Substitutions in a minibinder against a Hyphomicrobiales helix-turn-helix protein

The target is a helix-turn-helix protein from Hyphomicrobiales, or possibly one domain of it.

Target sequence: MAGVNVVLGAQLKAARALAGWSQGDLAERSGVGRSTIRNFEAGQSTPQLANLQTLQRTLEAAGVEFTNGDAPGVRYLGPPRDTTA

Starting binder sequence: SDDIDYSAFKEDNITDLVVAVVFANRDLEKKGTKRSAENHIRYTELLIARLEEKEKKEKAGLSDDEKANLKAAKEQRAKAKEALAAQ

Predicted structure:
Amino acid sequence: MAGVNVVLGAQLKAARALAGWSQGDLAERSGVGRSTIRNFEAGQSTPQLANLQTLQRTLEAAGVEFTNGDAPGVRYLGPPRDTTA
Amino acid sequence: SDDIDYSAFKEDNITDLVVAVVFANRDLEKKGTKRSAENHIRYTELLIARLEEKEKKEKAGLSDDEKANLKAAKEQRAKAKEALAAQ
């Protein structure tokens, strides 16, 4: 069974793709370092709680929902309707 | 809006517990229910216990990232206990 780091890394990569973002875009929007995002997506380290929580919030604000369970995944709900300047 | 399936996380695995805490934290933020606070407390307590056990048993101790996670988990546990007590 694949480790949780590998599965959640795949979720993050899929979530970025649904948002239409590169790793650099996610880094800029979240304030989390690009290398941190890259290493996490590759399943190479146990990430810090604060970083994961920030990434989750950033992607949820872009309309991505994270799911969990035996087959964890992501679902695109669409961007929020906040268009005010 | 779906309930989190905590049975997917191995309670003896630090990485699984980190992810469980991430899901539990967000659930508490969104729902603010007694159940969401109880889950957040449960998974922060498990993560703290595993990290403290590792700290005591391994000569190298905790990495900087693990120390940060221990501190954050304790802070989140305290906030979740406050949220539960307010129910």

All structures and binding changes here are computed rather than measured, with each outcome reflecting how a prediction model scores the variant's interface.

The first round substitutes K to R at position 30, in the binder's first helix, and predicted affinity is essentially unchanged. The lysine only grazes the target's E60, whereas arginine forms a salt bridge with it. The new pairing brings no clear benefit, so the starting design remains the running best.

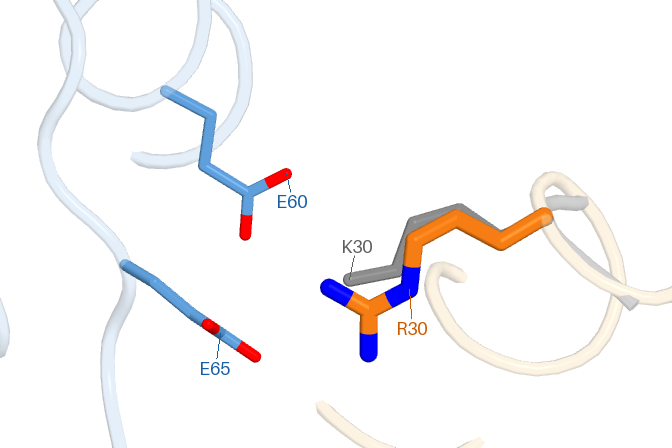
K to R at position 30, with the old side chain gray, the new one orange, and target residues E60 and E65 blue. Throughout, dashed lines are the polar contacts of just the one model drawn; the description keeps to bonds found in a majority of the models.

Next come I to F at position 4, in a loop, and E to D at position 29, in the first helix. The pair is inferior by the score. Phenylalanine rests more fully against target N68, and the shorter acid keeps the salt bridge to target R57, but binder D5 loses contact with target G69. The ring may disturb the loop, although neither substitution is tested alone.

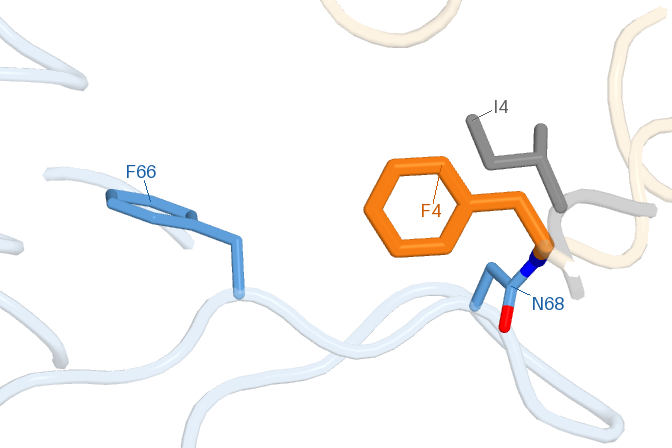
I to F at position 4, with target F66 and N68.

With R to E at position 26, in the first helix, predicted affinity decreases. Arginine lies against target Q56 and forms a salt bridge with target E60. Glutamate gains a hydrogen bond to Q56 but puts a negative charge beside E60. That repulsion probably outweighs the relief of removing a positive charge near target R57.

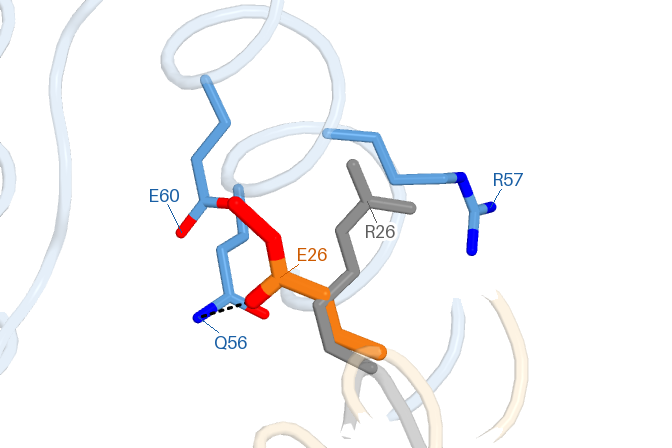
R to E at position 26, with target Q56, R57 and E60.

In the same helix, F to S at position 23 is inferior by the score. The ring covers target F66, T67 and N68, while serine scarcely reaches N68. Binder N25 gains hydrogen bonds to target Q53 and R57, but these apparently cannot replace the lost packing.

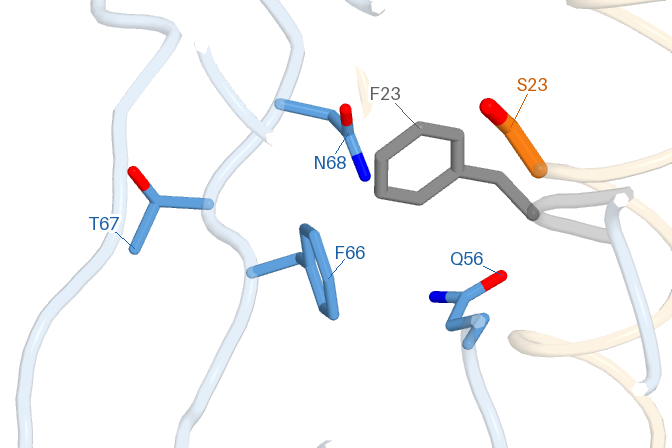
F to S at position 23, with target Q56, F66, T67 and N68.

Substituting F to Y at position 23 leaves predicted affinity about level. Tyrosine stays against target N68 and exchanges the contacts with F66 and T67 for a hydrogen bond to target Q11. Together with the serine result, this suggests that the site needs a bulky ring and accepts either one. The running best keeps F23.

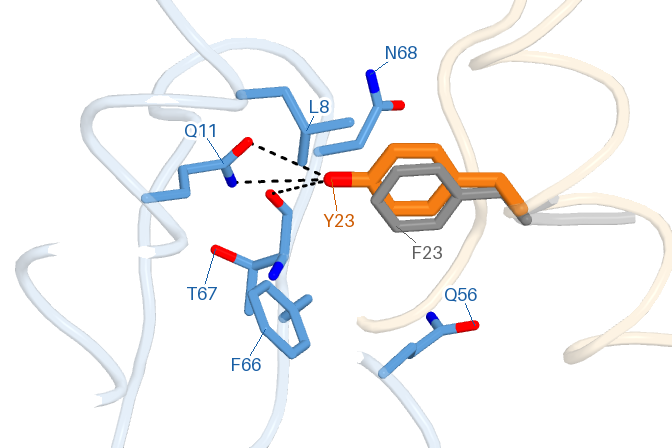
F to Y at position 23, with target residues including Q11, F66 and N68.

The next round makes L to R at position 47, in the binder's second helix, and predicted affinity decreases sharply. Leucine has only a glancing contact with target L49, yet the arginine variant cannot be placed reliably on the target. So slight a contact does not explain the loss; the charge may instead disrupt the binder's own packing.

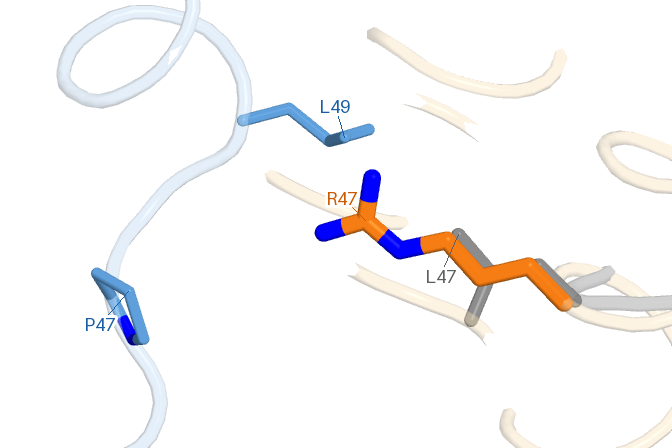
L to R at position 47, overlaid on the earlier pose, with target P47 and L49.

Combining E to Q at position 29 with A to E at position 73, in the third helix, gives a design far inferior by the score, with no dependable binding arrangement. Glutamine lacks the charge that pairs with target R57, and glutamate puts a larger, charged group where alanine just brushes the hydrophobic target L49. Either could be responsible.

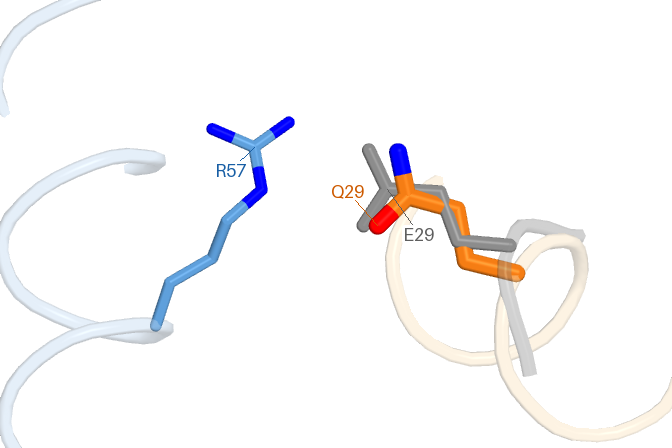
E to Q at position 29, overlaid on the earlier pose, with target R57.

After D to G at position 5 and V to D at position 21, predicted affinity decreases steeply. In the running best, loop residue D5 meets target N68 and G69, and V21 in the first helix sits against target L49. The variant's placement is uncertain. Glycine may loosen the loop, and aspartate is a poor partner for a leucine side chain, but the effects cannot be separated.

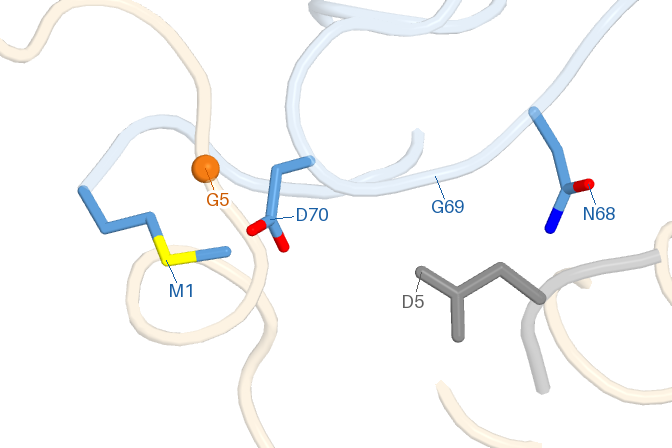
D to G at position 5, overlaid on the earlier pose, with target N68, G69 and D70.

Two third-helix substitutions follow, D to K at position 65 and Q to N at position 76. The result is far superior by the score and becomes the running best. Lysine gives up aspartate's hydrogen bond to target Q48 but still lies against it, while the shorter asparagine preserves the hydrogen bond to target Q53. Binder N69 also stops packing against target L49. These contacts do not explain so large a gain, and neither substitution can take sole credit.

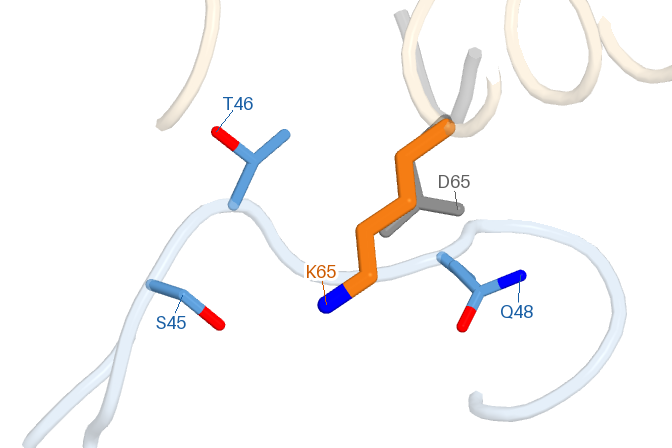
D to K at position 65, with target S45, T46 and Q48.

On that background, N to D at position 69, also in the third helix, increases predicted affinity. Asparagine hydrogen-bonds to the backbone of target P47 and L49 and touches Q48. Aspartate keeps the L49 bond and nestles against that residue, while binder A68 picks up contact with Q48. Target L49 begins a helix, where exposed backbone NH groups tend to welcome a negative charge, which may explain the gain. D69 joins K65 and N76 in the running best.

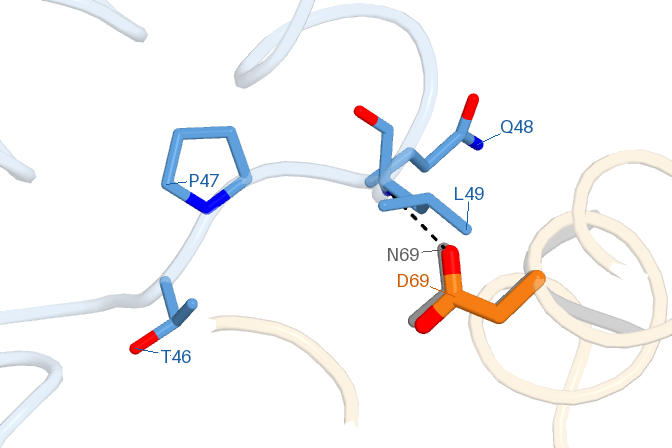
N to D at position 69, with target T46, P47, Q48 and L49.

Back in the loop, D to S at position 5 is markedly inferior by the score. Serine retains the backbone hydrogen bond to target N68 and removes a like charge near target D70, but no longer rests on G69. Binder D2 also loses its salt bridge to target R75, and binder T15 and V19 lose contact with target N5. Aspartate may hold the loop in a shape that supports these other contacts.

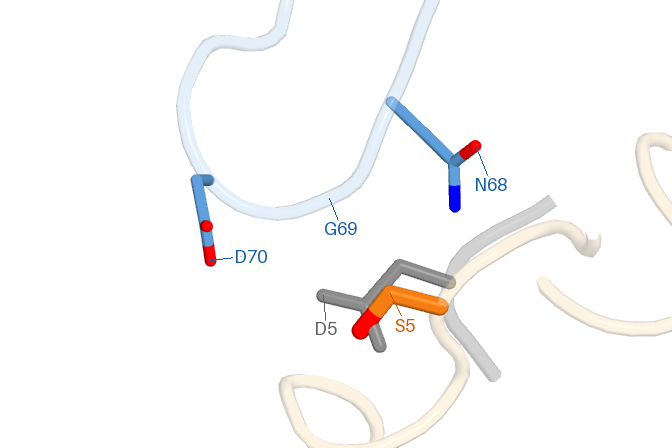
D to S at position 5, with target N68, G69 and D70.

Pairing V to N at position 22 with K to L at position 65 greatly decreases predicted affinity, and no trustworthy complex emerges. In the running best, V22 in the first helix lies against target L52 and Q56, and K65 against target T46 and Q48. A polar amide may suit the leucine poorly, or a branched hydrophobic group may suit the polar loop poorly, or both.

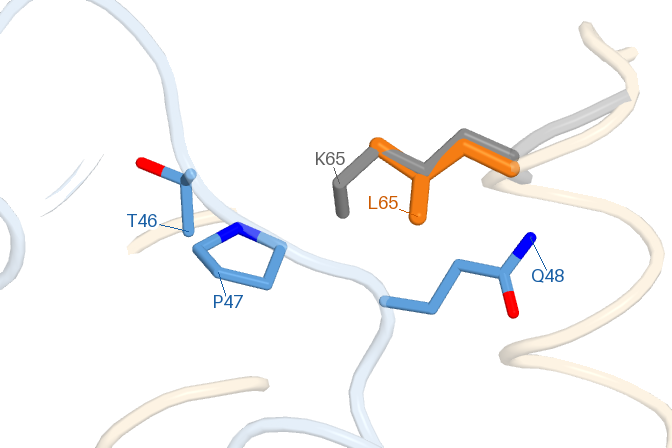
K to L at position 65, overlaid on the earlier pose, with target T46, P47 and Q48.

The substitution D to E at position 69 is far inferior by the score, leaving the binding mode unresolved. Since the charge is unchanged, geometry is the likely cause: an extra methylene could carry the carboxylate past the spot where aspartate meets the backbone of target L49.

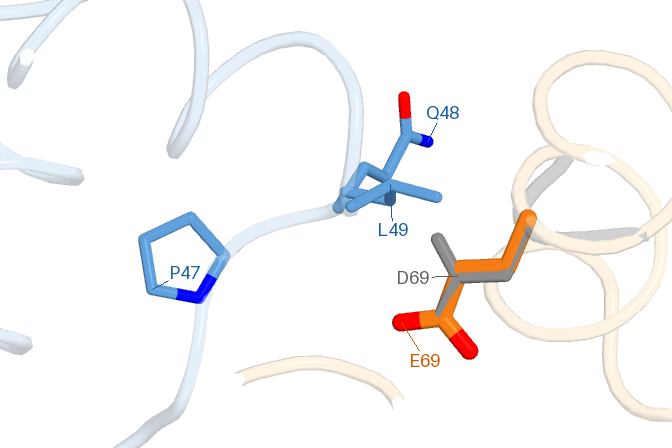
D to E at position 69, overlaid on the earlier pose, with target P47, Q48 and L49.

With D to L at position 16, in the first helix, predicted affinity decreases substantially. Both side chains touch target V4, but their neighbours rearrange. Binder F9 moves from V4 to target N68, binder T15 moves from target N5 to V4, and binder V19 loses V4. Leucine looks like a natural partner for valine, yet it seems to unsettle the surrounding fit.

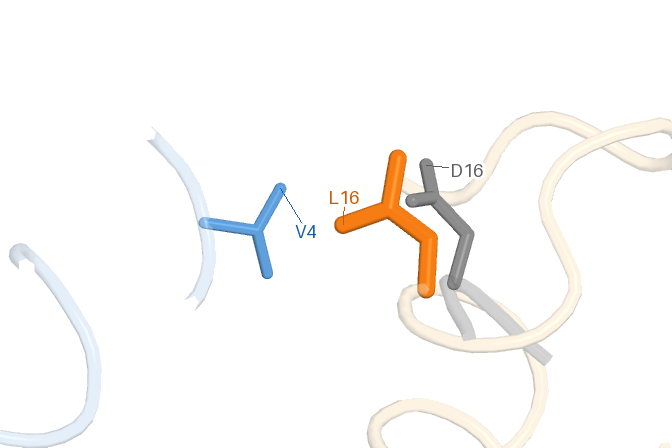
D to L at position 16, with target V4.

A round combining E to P at position 29 with K to D at position 65 is far inferior by the score and yields no reliable placement. Proline removes the acid that pairs with target R57 and may distort the first helix. Aspartate replaces the lysine lying against target T46 and Q48. The starting design accommodates D65, but it now sits one turn from binder D69, and the two acids might repel. The share of each substitution is unknown.

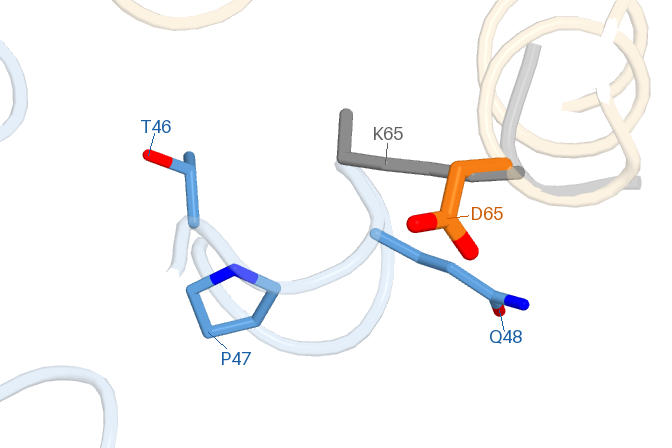
K to D at position 65, overlaid on the earlier pose, with target T46, P47 and Q48.

Two first-helix substitutions come next, V to I at position 19 and K to Y at position 30, and the design is much inferior by the score. Isoleucine touches target V4, N5 and L8, just as valine does. K30 forms a salt bridge with target E60 in the running best, whereas tyrosine finds no lasting partner. Binder D69 also loses its packing against target L49. The missing bridge is a plausible cause, though extra bulk at position 19 may contribute.

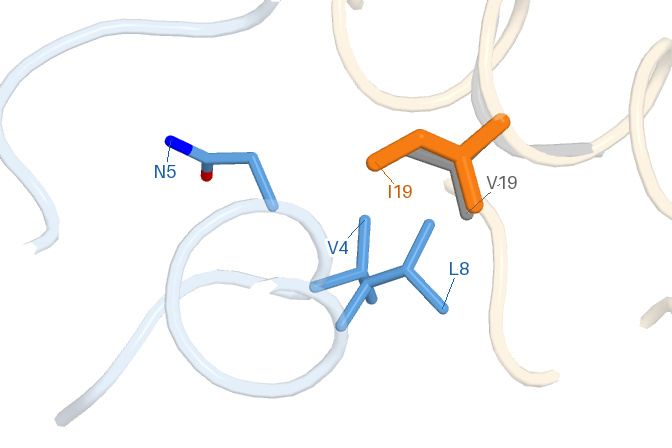
V to I at position 19, with target V4, N5 and L8.

With D to R at position 2, in the loop, and D to L at position 69, predicted affinity decreases sharply and the binder's position becomes uncertain. Arginine would set a positive charge against target R75, where aspartate forms a salt bridge. Leucine's side chain cannot hydrogen-bond to the backbone of target L49. Either change could account for the drop.

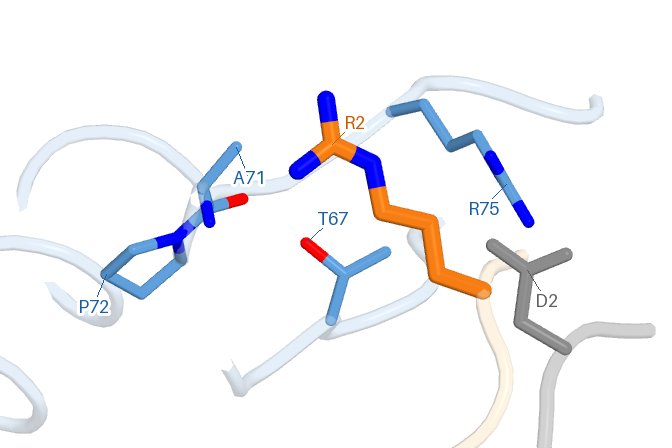
D to R at position 2, overlaid on the earlier pose, with target T67, A71, P72 and R75.

The best design overall carries D to K at position 65, N to D at position 69 and Q to N at position 76. It is far superior to the start by the score, and its interface is predicted with confidence.

Final binder sequence: SDDIDYSAFKEDNITDLVVAVVFANRDLEKKGTKRSAENHIRYTELLIARLEEKEKKEKAGLSDKEKADLKAAKENRAKAKEALAAQ

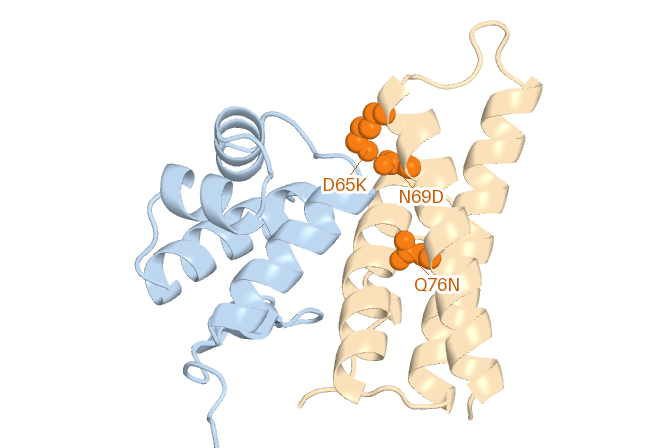
The final complex, with the target pale blue, the binder pale orange, and the side chains that differ from the start as orange spheres.

The predictions favor a binder whose first helix offers compact hydrophobic residues to the target: V18 and V21 against its L49, V19 against its V4 and L8, and V22 against its L52. Position 23 does best with an aromatic ring, F or Y. Beside this patch, the favored pattern is positive side chains at positions 26 and 30 for target E60, and glutamate at position 29 for target R57.

In the third helix, the clearest preference is aspartate at position 69, facing the backbone of target L49, while K65 and N76 are supported only as a pair. The predictions also favor keeping binder D5, D16 and L47, and less certainly D2.

The choices they disfavor individually are serine at position 5 or 23, leucine at 16, glutamate at 26 or 69, and arginine at 47. Polar replacements for the valines at 21 and 22, and proline at 29, also look worth avoiding, although that evidence comes only from paired substitutions.